Target, a MobA/MobL family protein from Alphaproteobacteria (possibly a single domain of it): MYERTGAVHDYTRKSDIQHSEIMAPEGAPDWSLDRPALWNAVEASERRKNAQLAREVQLALPRELDADRQIALLRGFVRDEFVSRGMAADFPLHDHTGDGQAQPNAHVMLTMRSIDKTGFGLKVRDWRR

Starting design, an 83-residue minibinder: MIMIERLLLDEEDLEEIFENGEPDEEKALEFVKKNFGADAAIVDDINSKEEIVEKLKKSLENGSAFVVKDEDGRYVVYYAKKV

The two are predicted to dock like this:
Amino acid sequence: MYERTGAVHDYTRKSDIQHSEIMAPEGAPDWSLDRPALWNAVEASERRKNAQLAREVQLALPRELDADRQIALLRGFVRDEFVSRGMAADFPLHDHTGDGQAQPNAHVMLTMRSIDKTGFGLKVRDWRR
Amino acid sequence: MIMIERLLLDEEDLEEIFENGEPDEEKALEFVKKNFGADAAIVDDINSKEEIVEKLKKSLENGSAFVVKDEDGRYVVYYAKKV
């Protein structure tokens, strides 16, 4: 969870990460694809001390797909459901093998606002449709 | 594929579910039904994110949500559906 507490959460430090990517809408600024730059810009764009800076979606991927197919499914879903609506998405894929079975899942961090060549726009609230 | 969304309620969301400074179950159900199309319950006896996720997975046939108070005293909607 990204919140204005002075902390940046870095999902890529975990040893079980199989894929990590930032996806942004066509025409988004180059800085939106740089993880520190993106999230510093998000923090700067919100005025309140305790503003929610990101939305979090967890996806439990089908374990019967191999890794390449899991990544393809994840990327397609993120593109079609979130990035197409103007959000940038920062998503690591984890495959944490706990006791007995692989549980591949992704933690998708989405910007609250749309992003285009000029920066951040309005908060996106209707992606659930 | 199973999607779990975690929504931290902001001040506007809280006004929709609070009555006299406390969460109102009927208003919370209406909020979740409107925004997620799901049935919900206010839950205050779950102590971990993993426990919430497991209960949500058992309810997936029609989509399910819980409104919970996290360890920091903030209200969070956990919503799960099969996608």

The binder's first strand pairs with a target strand through backbone hydrogen bonds to Glu56, Gln58 and Ala60. Binder Met1, Met3 and Val83 rest on a hydrophobic patch formed by target Val57, Leu59, Leu61, Leu73 and Phe77. Nearby, acidic binder residues meet target loops bearing Arg48, Arg125 and Arg128.

Structures and outcomes alike are computed, not measured, with each effect drawn from a comparison of predicted interfaces. Each variant is built on, and judged against, the best design so far, called the incumbent.

## Variant 1: E5R, E11Q

Predicted binding after E5R and E11Q remains comparable, and the starting design stays the incumbent. Binder Glu5 and Glu11 give up their salt bridges to target Arg128 and Arg48, respectively. In a shifted pose, the new Arg5 lies against target Leu59 and Phe77 and hydrogen-bonds to the Arg129 backbone, while binder Asp13 pairs with target Arg128. These gains may offset the losses, which include the backbone bond to target Glu56.

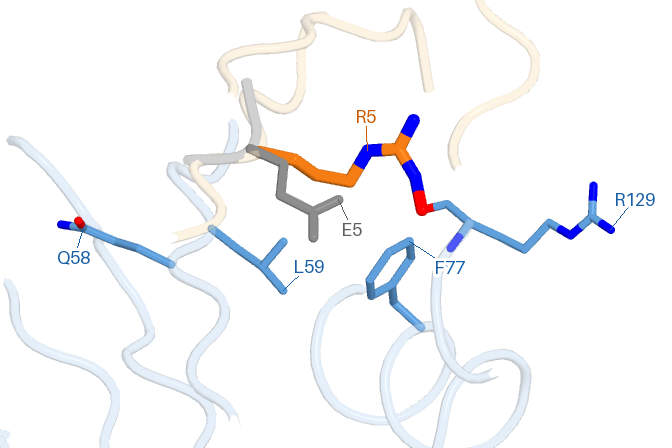
E5R near target Gln58, Leu59, Phe77 and Arg129, with the old binder overlaid on the new pose, the old side chain gray, the new one orange and target residues blue. Each close-up shows one of several predicted models, with close polar atoms joined by dashes; only those that persist from model to model count as bonds in the text.

## Variant 2: M3N, F36W

For the binder carrying M3N and F36W, predicted association is strongly disfavored relative to the incumbent, and no reliable pose emerges. Binder Met3 normally covers target Val57, Leu59 and Phe77, a greasy surface that a short, polar asparagine probably suits poorly. Binder Phe36 only grazes target Arg128, although the bulkier tryptophan could also contribute.

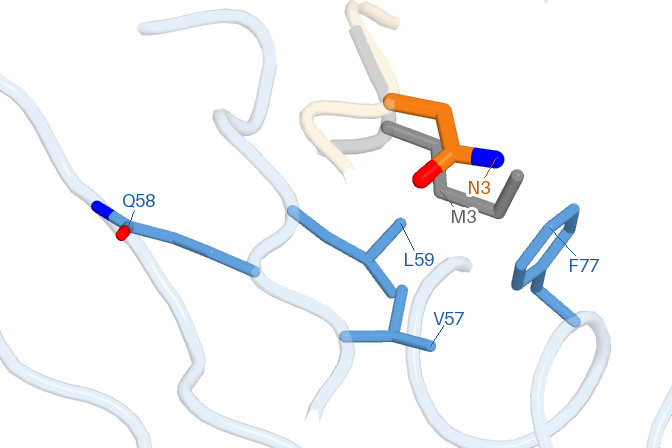
M3N beside target Val57, Gln58, Leu59 and Phe77.

## Variant 3: M1E, I4Q

M1E and I4Q probably leave the binder holding the target far less tightly, in a position that cannot be modelled with confidence. Glutamate brings a charge to where binder Met1 nestles among target Leu61, Leu73 and Phe77. This seems the likelier cause, since binder Ile4 meets target Gln58 through its backbone, which glutamine retains.

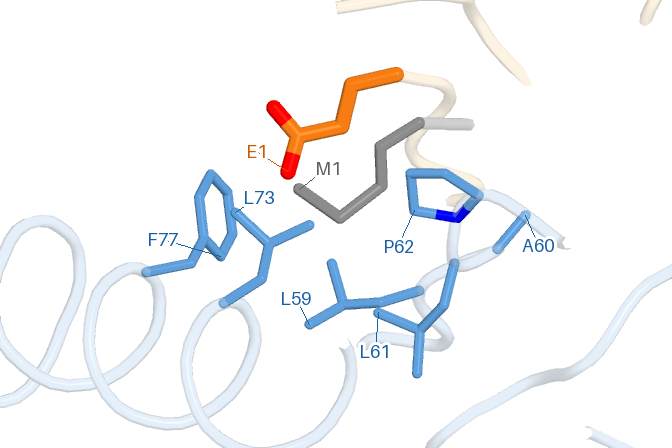
M1E among target Leu59, Leu61, Leu73 and Phe77.

## Variant 4: M1E, N35L, F36Q

Carrying M1E, N35L and F36Q, the binder is expected to attach much less firmly, and its placement is again uncertain. Binder Asn35 and Phe36, in the second helix, only brush target Arg128 in the incumbent. The recurrence of M1E with different partners strengthens the inference that the hydrophobic patch disfavors a carboxylate, without isolating it.

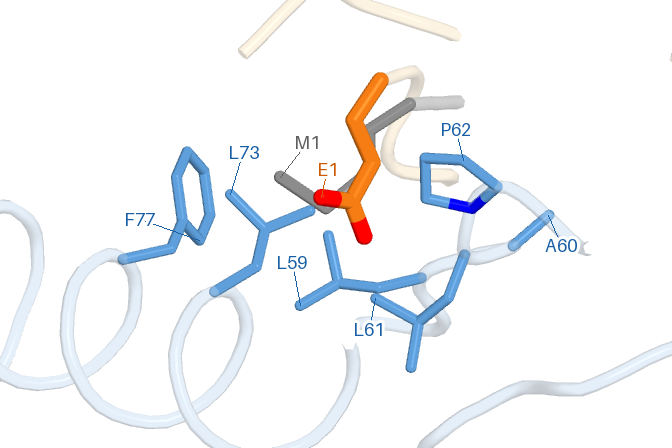
M1E overlaid on the earlier pose, near target Leu61, Pro62, Leu73 and Phe77.

## Variant 5: M1G, E5D

Computed binding deteriorates after M1G and E5D, leaving no dependable pose. Glycine removes the binder side chain that covers target Leu61, Leu73 and Phe77, so omitting the nonpolar group may be costly even without adding a charge. Aspartate keeps the charge of binder Glu5 but has less reach toward target Val57 and Arg128.

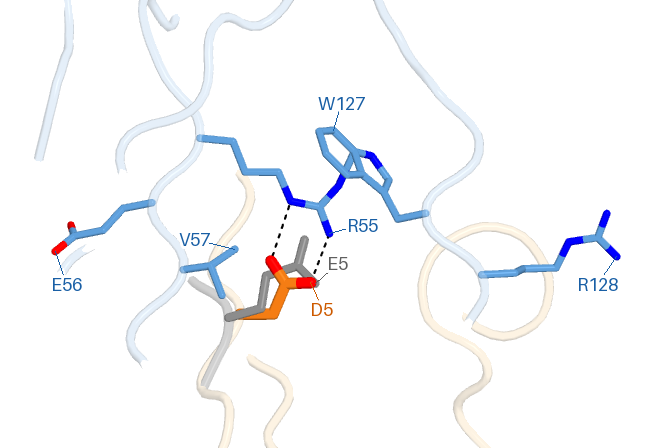
E5D near target Arg55, Val57, Trp127 and Arg128.

## Variant 6: M3K, E11L, R74L

With M3K, E11L and R74L, modelled association is disfavored relative to the incumbent, and the arrangement of the complex is unclear. Lysine is long and flexible like binder Met3, but its charged tip is presumably ill suited to target Val57, Leu59 and Phe77. Leucine cannot reproduce the salt bridge from binder Glu11 to target Arg48. Binder Arg74 has no persistent target contact to lose.

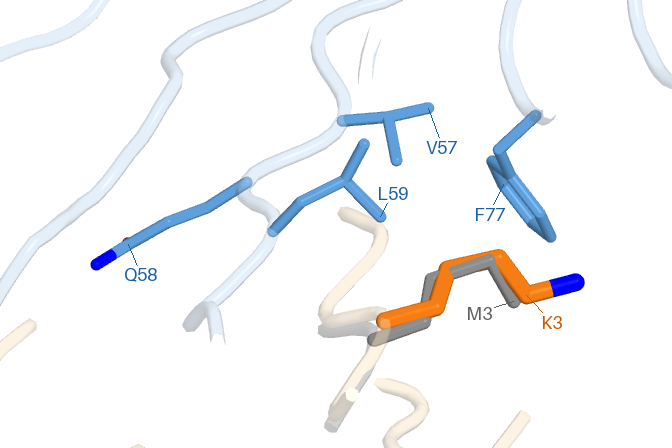
M3K beside target Val57, Leu59 and Phe77.

## Variant 7: M3P, K34E

M3P and K34E are predicted to leave the binder much more loosely bound, with no trustworthy pose. Proline lacks the reach of binder Met3 across target Val57, Leu59 and Phe77. It also has no amide hydrogen and may distort the pairing strand. Binder Lys34 makes no lasting target contact, so suspicion falls mainly on position 3.

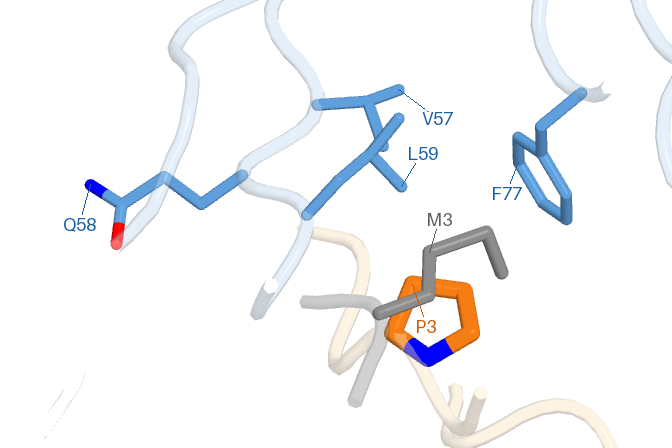
M3P next to target Val57, Gln58, Leu59 and Phe77.

## Variant 8: L7I, E12A, N35D

Carrying L7I, E12A and N35D, the binder is expected to attach with about equal firmness, and the incumbent stands. Binder Leu7 has no stable target contact, and isoleucine merely skims target Gln52 and Arg128. Binder Ala12 loses a faint contact with target Arg125, while binder Asp35 just reaches target Arg128 and Arg129. The pose shifts and binder Glu11 parts from target Arg48, which, as in variant 1, suggests that this salt bridge is dispensable.

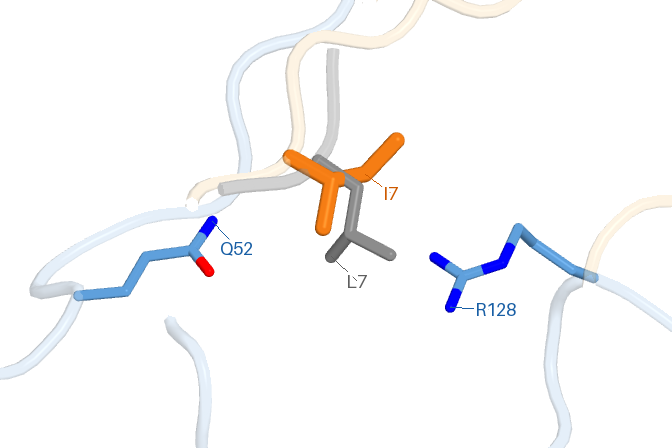
L7I near target Gln52 and Arg128.

## Variant 9: I4K, L7F, S59A

Predicted binding improves after I4K, L7F and S59A, and all three are carried into a new incumbent. Unlike leucine, binder Phe7 settles against target Arg55 and Met112, plausibly because its broad ring can span the arginine and methionine side chains. Binder Glu5 gains a salt bridge to target Arg55, and binder Glu11 now also packs against target Arg48, though the backbone bond from binder Arg6 to target Glu56 lapses.

Binder Lys4 preserves the backbone bond to target Gln58, and binder position 59, in the third helix, stays out of contact. The contacts point to L7F, but it is not tested alone.

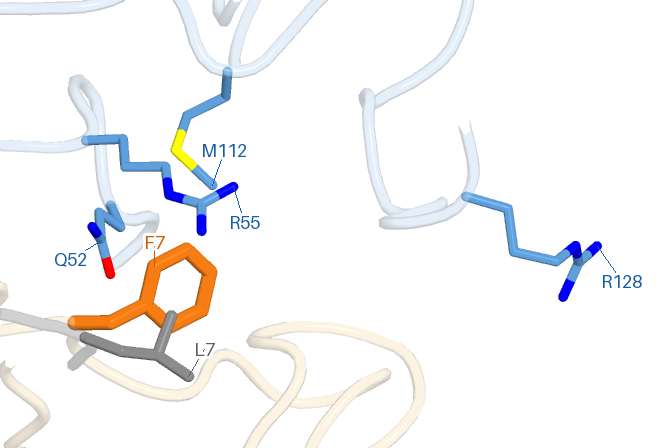
L7F with target Gln52, Arg55, Met112 and Arg128.

## Variant 10: E5I, L8A, N35D

For the binder carrying E5I, L8A and N35D, computed association is less favorable than for the new incumbent. Binder Ile5 trades packing on target Arg55 and Val57, along with the Arg55 salt bridge, for contact with target Trp127. Binder Ala8 keeps its backbone bond to target Gln52 but loses leucine's packing there, and binder Asp35 remains peripheral. The pose shifts to bring binder Phe36 onto target Arg128, which apparently does not compensate.

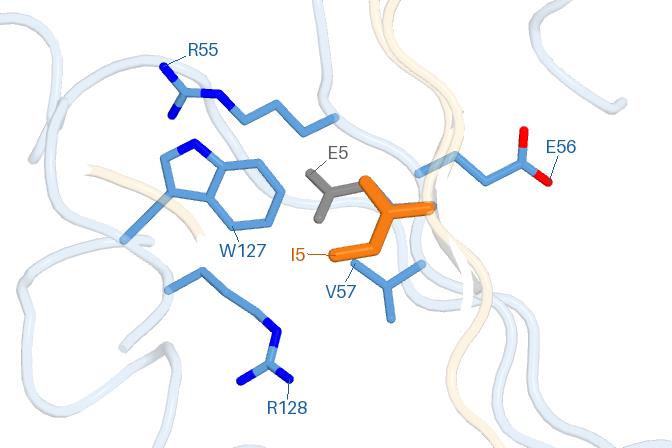
E5I near target Arg55, Val57, Trp127 and Arg128.

## Variant 11: K4I, R6H, L8G

K4I, R6H and L8G probably leave the binder gripping the target less tightly. Binder Ile4 keeps the backbone bond to target Gln58, and binder His6 packs against and hydrogen-bonds to target Glu56, which arginine scarcely reaches. However, binder Gly8 loses hold of target Gln52. As the pose shifts, binder Phe7 leaves target Arg55 and Met112, and binder Glu11 stops packing on target Arg48. Glycine's flexibility may loosen this end of the strand.

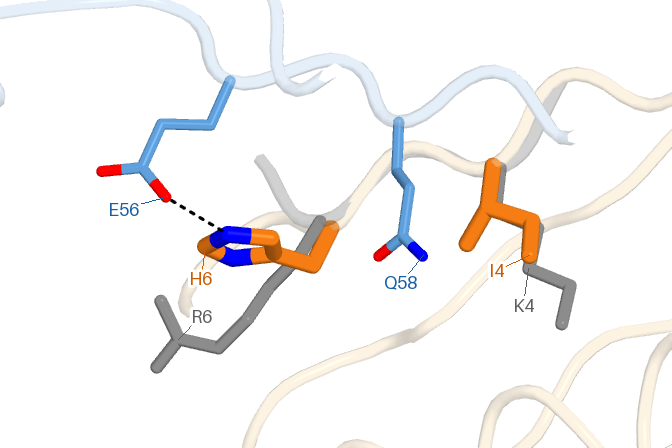
K4I and R6H opposite target Glu56 and Gln58.

## Variant 12: K4E, R6K, N35S

Carrying K4E, R6K and N35S, the binder is predicted to attach about as firmly, so the incumbent is retained. The backbone bond to target Gln58 survives charge reversal at binder position 4, suggesting that this side chain matters little. Binder Lys6 keeps a glancing contact with target Glu56, as does binder Ser35 with target Arg55, Arg125 and Trp127. Binder Glu11 no longer packs on target Arg48, at no evident cost.

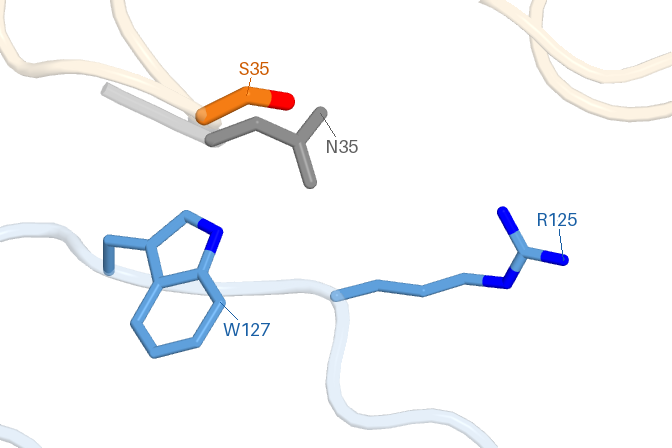
N35S near target Arg125 and Trp127.

## Variant 13: E5D, F36Y, K81M

Modelled binding deteriorates after E5D, F36Y and K81M. Binder Asp5 retains the salt bridge to target Arg55 but loses glutamate's packing on target Arg55 and Val57. Binder Tyr36 leans more fully on target Trp127 than phenylalanine does, and binder Met81 gains a marginal contact with target Arg128. Length may therefore matter at position 5, where the long arginine of variant 1 is tolerated despite its opposite charge.

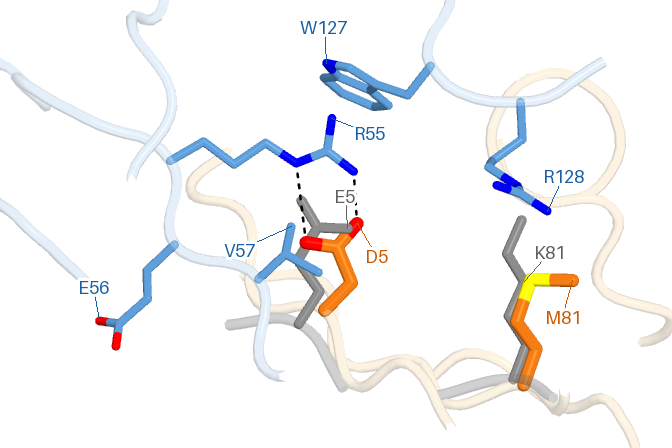
E5D and K81M with target Arg55, Val57, Trp127 and Arg128.

## Variant 14: F36E, K81M, V83I

With F36E, K81M and V83I, predicted association is heavily disfavored, and the binder finds no well-defined position. Binder Phe36 only lightly contacts target Arg55 and Trp127, and binder Lys81 has no regular partner. Isoleucine enlarges binder Val83, which rests on target Phe77. These contacts do not explain so large a loss, though replacing an aromatic ring with a charge might unsettle the binder's fold.

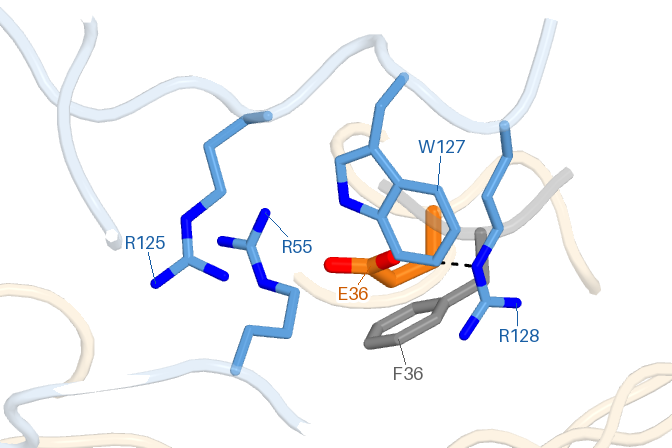
F36E near target Arg55, Arg125, Trp127 and Arg128.

## Variant 15: L8F, E12L

L8F and E12L probably leave the binder far more weakly bound, without a credible pose. Binder Leu8 packs on target Gln52, where a rigid ring may fit badly. E12L removes the incumbent's salt bridge from binder Glu12 to target Arg125. Alanine is tolerated at position 12 in variant 8, but that bridge is absent from its parent, so either substitution could be responsible here.

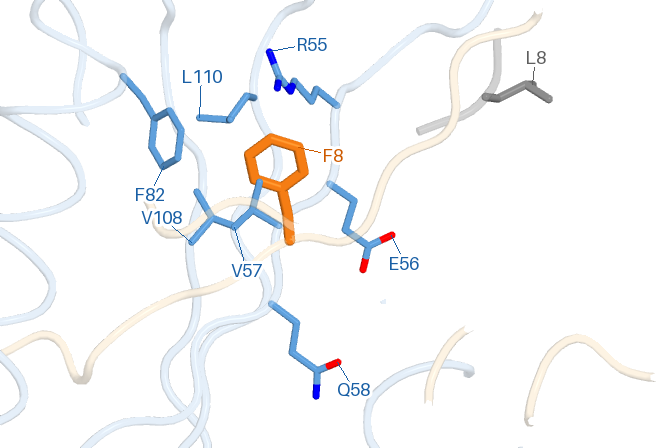
L8F overlaid on the earlier pose, with target Arg55, Glu56, Val57, Gln58 and Phe82.

## Variant 16: A28V, K55Q

Carrying A28V and K55Q, the binder is expected to attach much more firmly, and this variant becomes the incumbent. Neither binder position, in the second and third helices respectively, holds a steady target contact before or after. Elsewhere, binder Asp10 gains packing on target Gln52 and a hydrogen bond to its backbone. Binder Glu12 loses its bridge to target Arg125 and approaches the like-charged target Glu46.

Direct contacts do not account for the gain. Valine might firm up the binder's own packing, or removing lysine's positive charge might suit the arginine-rich site.

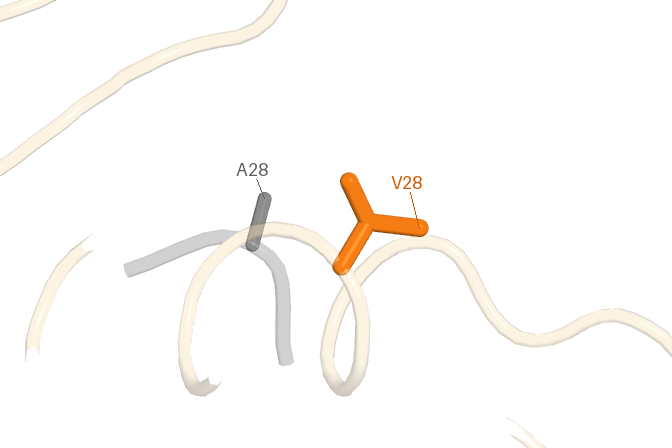
A28V, with no target residue close enough to be drawn.

## Variant 17: E5A, D10E, F36S

Computed binding deteriorates sharply after E5A, D10E and F36S, and no pose is convincing. Alanine can supply neither binder Glu5's salt bridge to target Arg55 nor its reach to target Val57. Serine removes the binder ring now resting on target Trp127. Binder Asp10 fits against target Ala51 and Gln52 while pairing with target Lys123, an arrangement the longer glutamate may disturb. Any of the three could contribute.

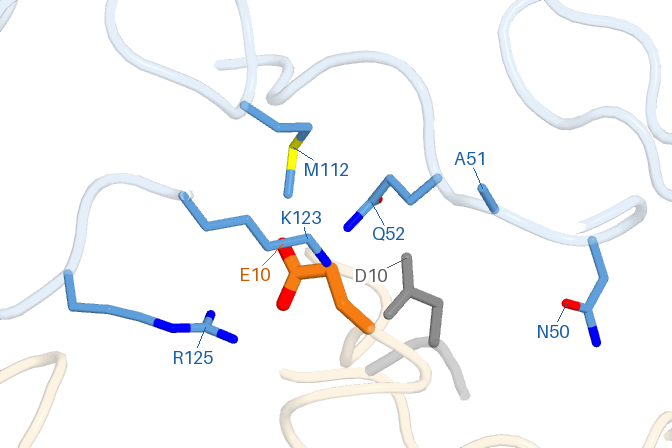
D10E overlaid on the earlier pose, near target Ala51, Gln52, Lys123 and Arg125.

## Variant 18: I2L, R6F, E16R

For the binder carrying I2L, R6F and E16R, predicted association is strongly disfavored, and the docking geometry is unresolved. E16R replaces a salt bridge to target Arg125 with a likely repulsion. Leucine could keep binder Ile2's backbone bond to target Ala60 but favors strands less. Phenylalanine puts a nonpolar ring where binder Arg6 grazes the acidic target Glu56. Their separate effects are unknown.

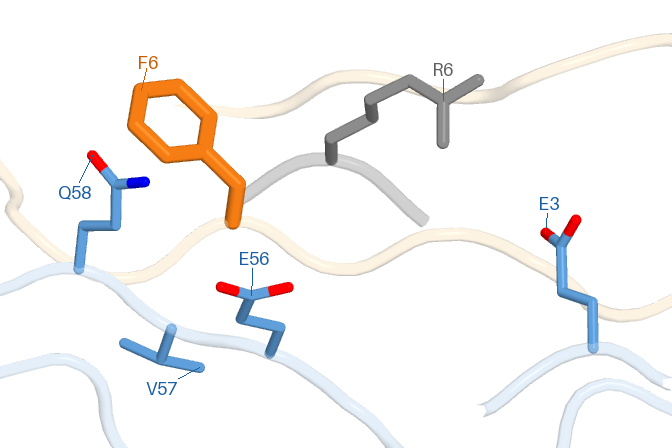
R6F overlaid on the earlier pose, near target Glu3, Glu56, Val57 and Gln58.

## The resulting design

The best design overall is variant 16, which carries I4K, L7F, A28V, K55Q and S59A. It has a confidently modelled interface and is predicted to bind far better than the starting design.

Final sequence: MIMKERFLLDEEDLEEIFENGEPDEEKVLEFVKKNFGADAAIVDDINSKEEIVEQLKKALENGSAFVVKDEDGRYVVYYAKKV

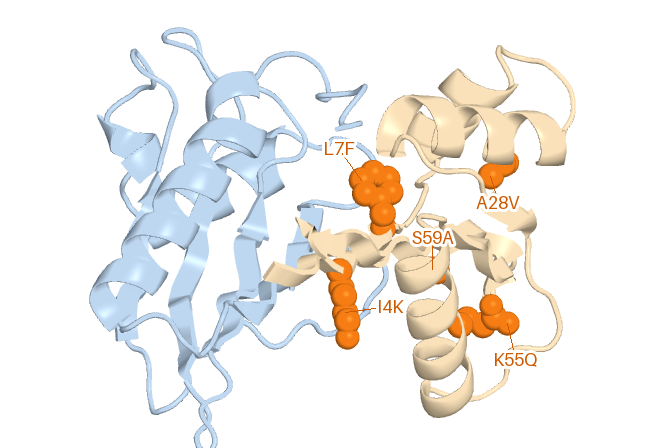
The whole final complex, with the target pale blue, the binder pale orange and side chains that differ from the start shown as orange spheres.

## What the target wants

The predictions favor a binder strand that pairs with target Gln58 and Ala60 through the backbones of positions 2 and 4, the latter accepting varied side chains. Binder Met1 and Met3, supported by Val83, should cover the hydrophobic patch around target Phe77. Along the same strand, the favored arrangement has a long side chain at position 5, with glutamate pairing with target Arg55, an aromatic ring at 7 against target Arg55, Met112 and Trp127, and leucine at 8 by target Gln52.

Beyond the strand, the preferred model sets binder Asp10 and the acidic first helix (Glu11, Glu12, Asp13, Glu15 and Glu16) against target Arg48, Arg113, Lys123 and Arg125, although individual salt bridges appear exchangeable. In the binder's second helix, Phe31 lies on target Arg125, Asn35 bonds to the backbone of target Asp126 and Arg128, and Phe36 rests on target Trp127. Binder Val28 and Gln55 are worth keeping together despite lying outside the interface.

Because substitutions are tested in groups, the cautions are inferences. The predictions argue against polar, charged or backbone-disrupting residues at binder positions 1 and 3, shorter side chains at 5, replacement of binder Leu8 or Phe36, and positive charge facing target Arg125.